The binder covers a largely helical surface of an ATP-binding protein, where exposed hydrophobic side chains lie among arginines and aspartates. All structures and changes in binding described here are predictions, not measurements.

The target sequence is: MESEVGALSLRAMGWARSFSVHRGAREARRWSLEHLDALKWTAQAPDTVHSILLTVSELVTNAHVHAGSTAQLVLTWDGRCLHVSVADSDPFLPAPGEAGTGATSGRGLAIVDALADDWDAHAFHGGKTITACFHPTDGPSPHITHGSGGWREPGR

The binder, a nanobody, starts as: QVQLQESGGGLVQAGGSLRLSCAASGTIISVYLTGWYRQAPGKEREFVAAIGSKGKRIYADSVKGRFTISRDNAKNTVYLQMNSLKPEDTAVYYCAVDEVDLEPVTVRTYWGQGTQVTVSS

Residues are numbered sequentially along each chain, not by an antibody scheme. Each step makes a swap or two in the incumbent, the best design so far.

## Step 1: I29L and P104D

How do I29L in CDR1 and P104D in CDR3 affect the binder? The pair probably outperforms the starting design. Binder position 29 makes no steady target contact as either isoleucine or leucine. Asp104, unlike the proline, forms a backbone hydrogen bond to target Arg26, while the binder's Val100 and Val105 gain backbone bonds to target His50 and Arg29. Removing proline may let the loop settle, though neither swap is tested alone. Both carry forward.

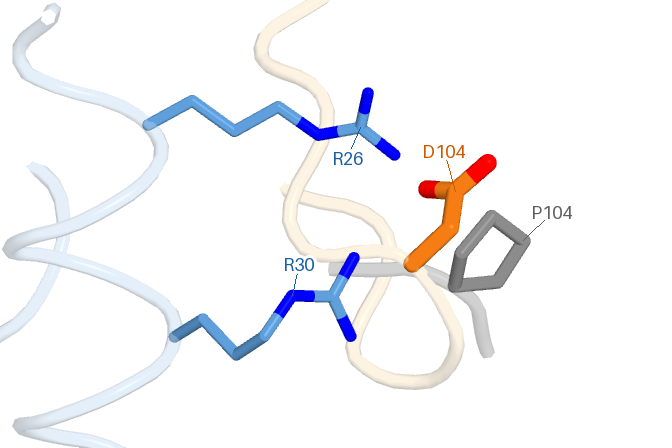
P104D is shown near target Arg26 and Arg30, with the old side chain gray, the new one orange and target residues blue. Each close-up shows one of several predicted models, with close polar atoms joined by dashes; the text follows the consensus of the predictions, so the two can differ.

## Step 2: Y32T and V100N

What is the consequence of Y32T in CDR1 with V100N in CDR3? Predicted binding is greatly reduced. Tyr32 rests against target His50, a contact the smaller threonine loses. Asn100 hydrogen-bonds to the His50 backbone and still meets target Leu54, but gives up valine's packing on target Leu53. The pose shifts, and CDR2 loses hydrogen bonds too. Lost nonpolar contact is a plausible cause, and the incumbent stays.

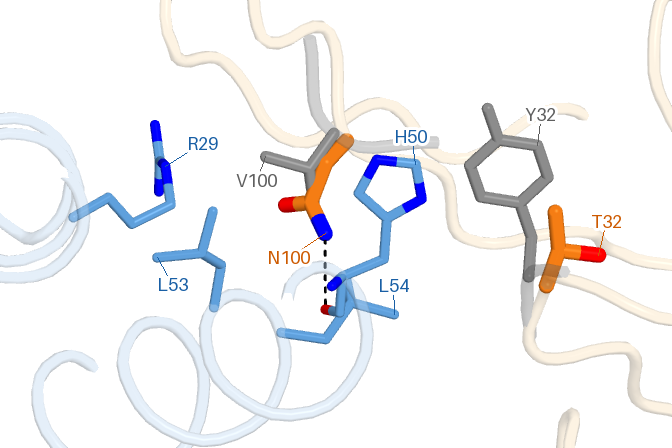
V100N and Y32T are shown with target Arg29, His50, Leu53 and Leu54.

## Step 3: D104L

Does D104L push affinity up or down? Neither, the prediction suggests. Leucine keeps the bond to target Arg26, which uses the binder's backbone and so needs no particular side chain. Some contacts of binder Val100 and Val105 lapse without evident cost. The negative charge seems dispensable, though the incumbent retains Asp104.

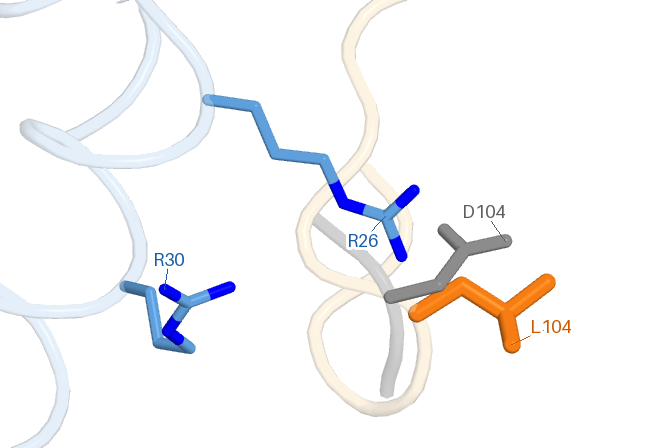
D104L is shown beside target Arg26 and Arg30.

## Step 4: S53H

How does S53H in CDR2 fare? It is expected to fare about as well as the incumbent. Histidine preserves serine's hydrogen bond to target Ser51 and also leans on target Asp47. There appears to be room for the ring but little reward for it, so the swap is not kept.

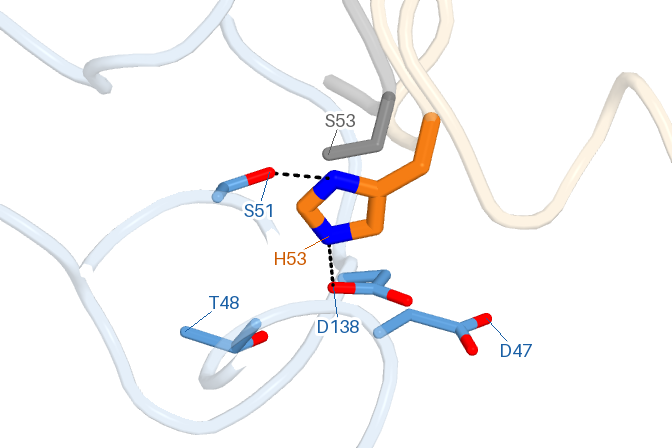
S53H is shown with target Asp47, Thr48, Ser51 and Asp138.

## Step 5: K54Y and V107W

What would happen with K54Y in CDR2 and V107W in CDR3? Binding would probably weaken sharply. In the incumbent, Lys54 forms a salt bridge with target Asp117 and a hydrogen bond to the backbone of target His135, while binder Val107 nestles against target Arg29 and Leu54. The variant cannot be placed reliably, so its contacts are unknown. Lost charge, added bulk or both could be responsible, and both swaps are dropped.

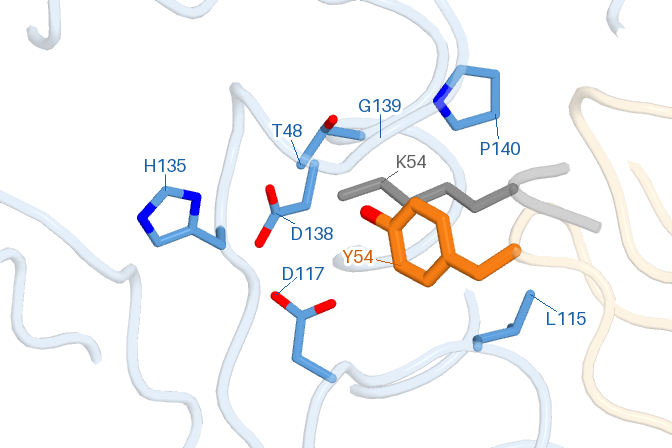
K54Y is shown near target Leu115, Asp117, His135 and Asp138.

## Step 6: K54W

How does K54W alone compare with the incumbent? It probably underperforms by a wide margin. Tryptophan lies against target Gly139, but loses the links to target Asp117 and His135. This single swap shows that the position matters, apparently because an aromatic ring cannot replace lysine's flexible reach and positive tip. Lys54 stays.

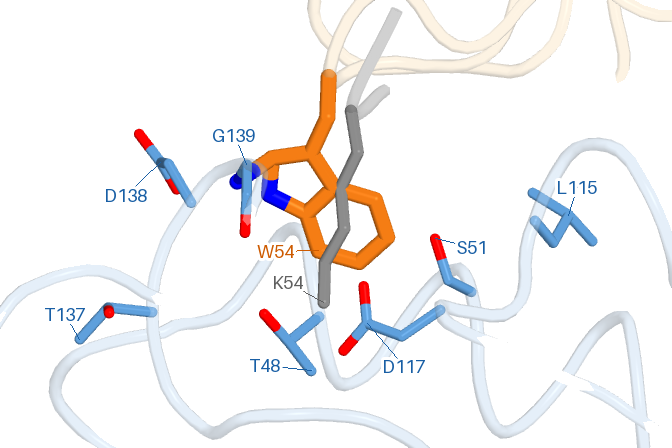
K54W is shown with target Asp117, Thr137, Asp138 and Gly139.

## Step 7: V31S and S53P

What follows from V31S in CDR1 together with S53P in CDR2? Enhanced binding is predicted. Val31 merely presses against target Asp47, whereas serine offers that carboxylate a hydrogen bond. Pro53 gives up the bond to target Ser51 and only grazes it and target Ala114 and Leu115. A better polar match at binder position 31 or a stiffer CDR2 could explain the gain. Both swaps enter the incumbent.

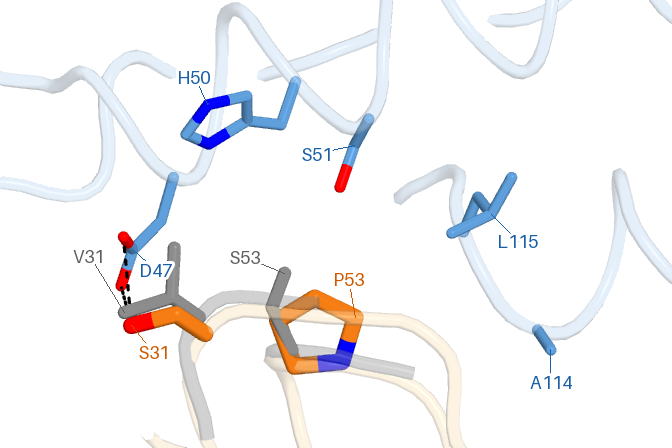
S53P and V31S are shown with target Asp47, His50, Ser51, Ala114 and Leu115.

## Step 8: L102F

Does L102F in CDR3 move affinity either way? Predicted affinity holds about level. Leucine already contacts target Val49 and His50, and phenylalanine extends that reach to target Pro46 and Leu53. Covering more surface brings no clear benefit, perhaps because leucine fills the useful space. The incumbent keeps Leu102.

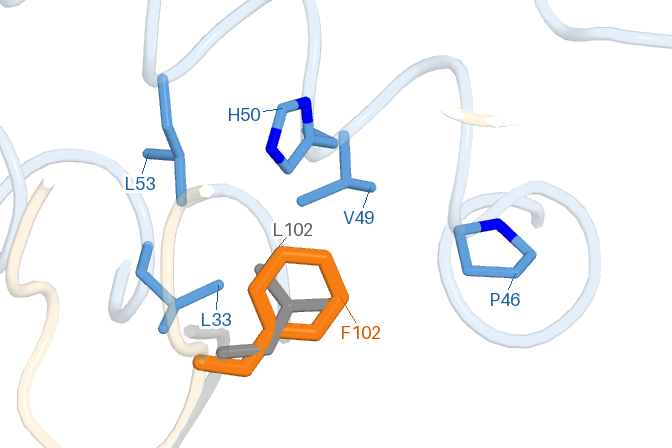
L102F is shown among target Pro46, Val49, His50 and Leu53.

## Step 9: I58S

How does the binder fare with I58S in CDR2? It fares better in the prediction. Isoleucine sits against target Ala110, Asp113 and Ala114. Serine stays in contact with the latter two and hydrogen-bonds to Asp113 and the Ala110 backbone. The gain comes even though binder Lys56 loses its salt bridge to Asp113 and binder Val100 loses some contacts. A small hydroxyl seems to suit these polar groups better than a hydrocarbon does, and Ser58 joins the incumbent.

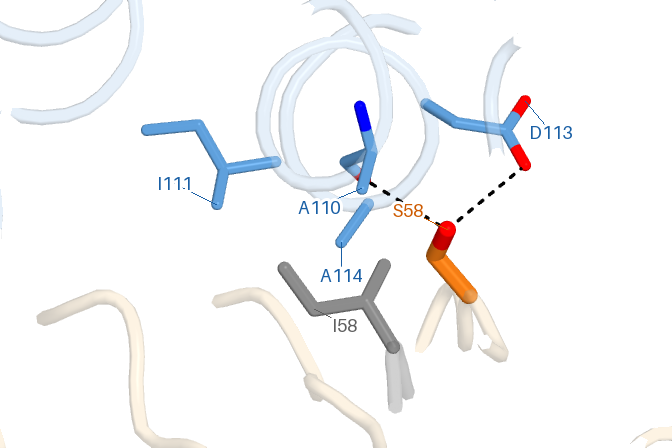
I58S is shown against target Ala110, Ile111, Asp113 and Ala114.

## Step 10: S31H and V105L

What if S31H and V105L are introduced, in CDR1 and CDR3? Probably little changes. His31 keeps a hydrogen bond to target Asp47, though serine's backbone bond to target His50 goes. Leu105 retains valine's contacts with target Arg29, Arg30 and Leu33, but not Arg26. Each replacement preserves much of the earlier chemistry, which may explain the tie. Neither is adopted.

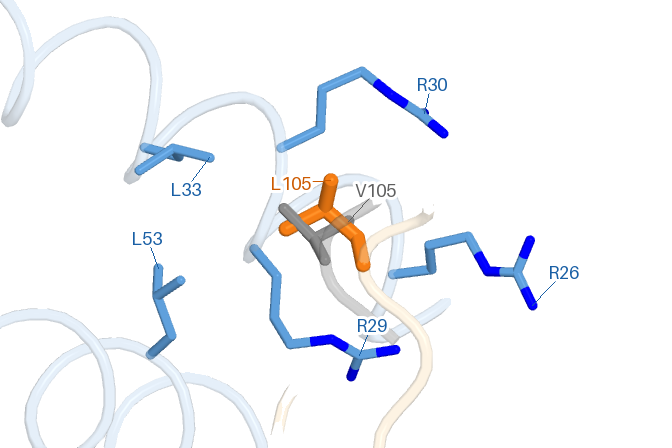
V105L is shown with target Arg26, Arg29, Arg30 and Leu33.

## Step 11: D104P

How does restoring proline through D104P affect the binder? It probably matches the incumbent. Asp104 by now makes backbone bonds to target Arg26 and Arg30, whereas proline has no steady contact, and binder Val105 loses its backbone bond to target Arg29. These bonds seem expendable here, which cautions against crediting the first step's gain to P104D. Asp104 remains.

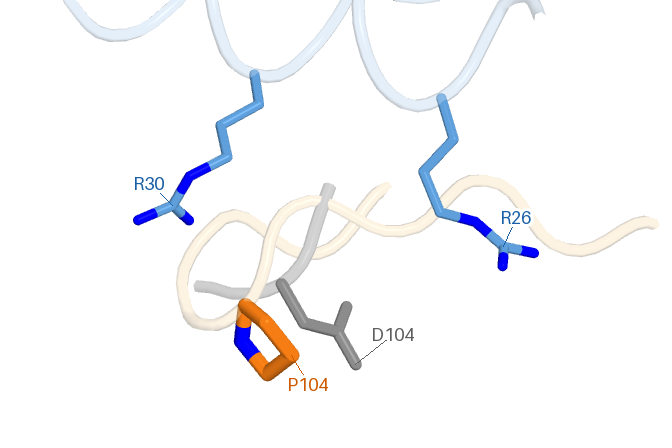
D104P is shown near target Arg26 and Arg30.

## Step 12: L33W and S58I

What do L33W in CDR1 and S58I in CDR2 do to binding? They are predicted to reduce it severely, and no dependable pose emerges. The binder's Leu33 normally fits against target Leu54, Ile111 and Leu115, while Ser58 supplies hydrogen bonds to target Ala110 and Asp113. Earlier designs dock with Ile58, so crowding by tryptophan is the likelier cause of the lost pose, although it is not isolated. The incumbent stands.

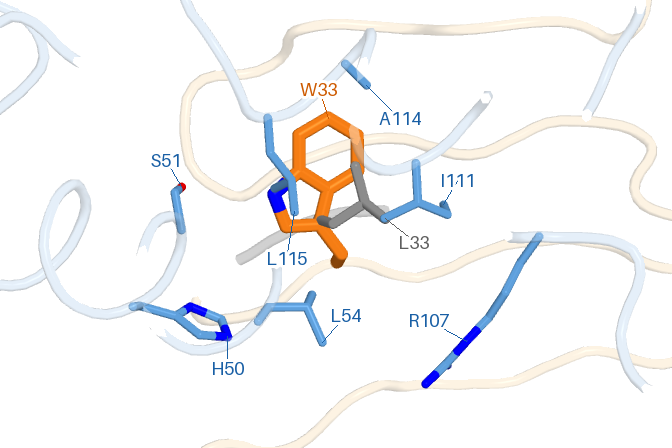
L33W is shown with target Leu54, Ile111, Ala114 and Leu115.

## Step 13: S31L and L33E

Which way do S31L and L33E, both in CDR1, push affinity? Down, according to the prediction. Leu31 only brushes target Asp47 and His50, losing serine's hydrogen bonds. Glu33 still meets target Ile111 and Leu115 but loses target Leu54, and puts a charge against a hydrophobic patch. Either mismatch could be costly, and neither swap is kept.

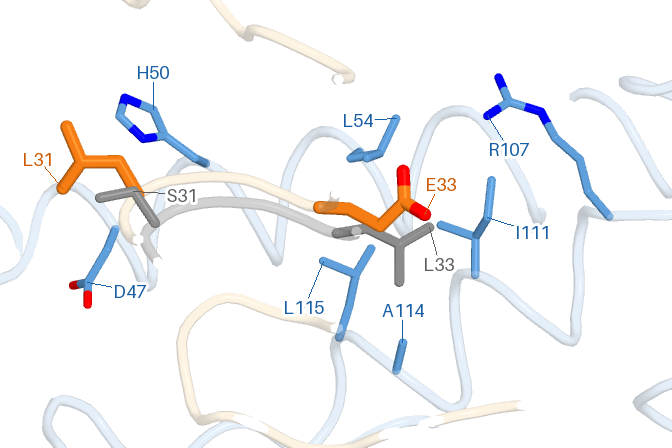
L33E and S31L are shown with target Asp47, His50, Leu54, Ile111 and Leu115.

## Step 14: G55M

How does G55M in CDR2 fare against the incumbent? It is expected to do about equally well. Neither glycine nor methionine holds a steady target contact, so the added side chain seems to have little to grip. Binder Asp61 gains contact with target Gly97, while binder Lys56 loses a bond to the target Asp113 backbone. Gly55 stays.

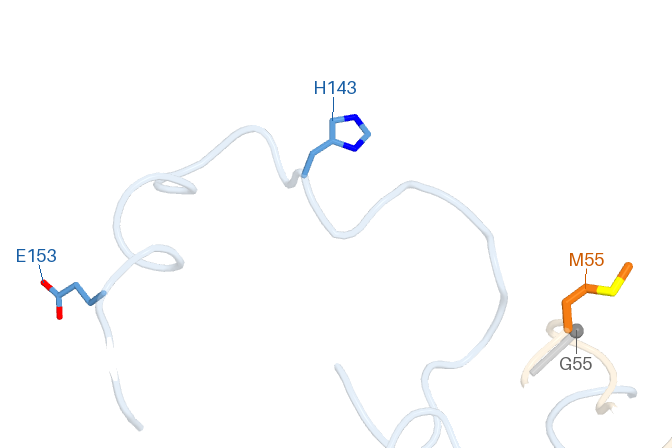
G55M is shown with target His143 and Glu153.

## Step 15: I51T and D98T

What would I51T in CDR2 and D98T in CDR3 bring? Probably very little change. Binder position 51 scarcely reaches target Ala114 with either side chain. Thr98 keeps aspartate's contact with target Leu54 but forfeits the salt bridge to target Arg107. That bridge appears nonessential in this pairing, perhaps because binder Tyr37 still engages the arginine. The incumbent is unchanged.

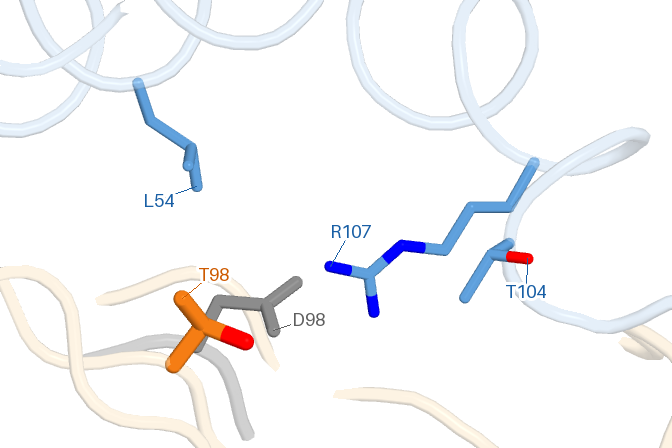
D98T is shown with target Leu54, Thr104 and Arg107.

## What the target wants

The best design is the incumbent from step 9, carrying I29L, V31S, S53P, I58S and P104D. Its modelled interface is confident, and it is predicted to bind far better than the start.

Its sequence is: QVQLQESGGGLVQAGGSLRLSCAASGTILSSYLTGWYRQAPGKEREFVAAIGPKGKRSYADSVKGRFTISRDNAKNTVYLQMNSLKPEDTAVYYCAVDEVDLEDVTVRTYWGQGTQVTVSS

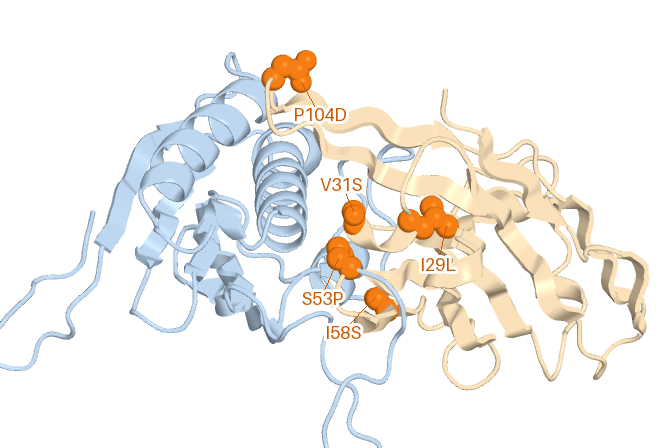
The final complex is shown with the target pale blue, the binder pale orange and side chains that differ from the start as orange spheres.

The predictions favor a hydrophobic center with polar partners around it. Binder Leu33 covers target Leu54, Ile111 and Leu115, while binder Tyr32 and Val100 flank target His50. Binder Leu102, Val105 and Val107 extend the nonpolar contact, and framework residues Tyr37 and Phe47 meet target Arg107 and Ala110.

Around the target's aspartates, the clearest preferences are for binder Lys54 facing Asp117 and a small hydroxyl at binder position 58 facing Asp113. Binder Lys56 bonds to the target backbone nearby, and a hydrogen-bond donor at binder position 31 appears to suit target Asp47. Binder positions 53, 55, 102 and 104 tolerate some variety.

The predictions argue most directly against replacing Lys54 with a bulky aromatic. On the less certain evidence of paired swaps, they also discourage bulk or charge at binder position 33, leucine at 31, tryptophan at 107, and trading Tyr32 and Val100 for small polar residues.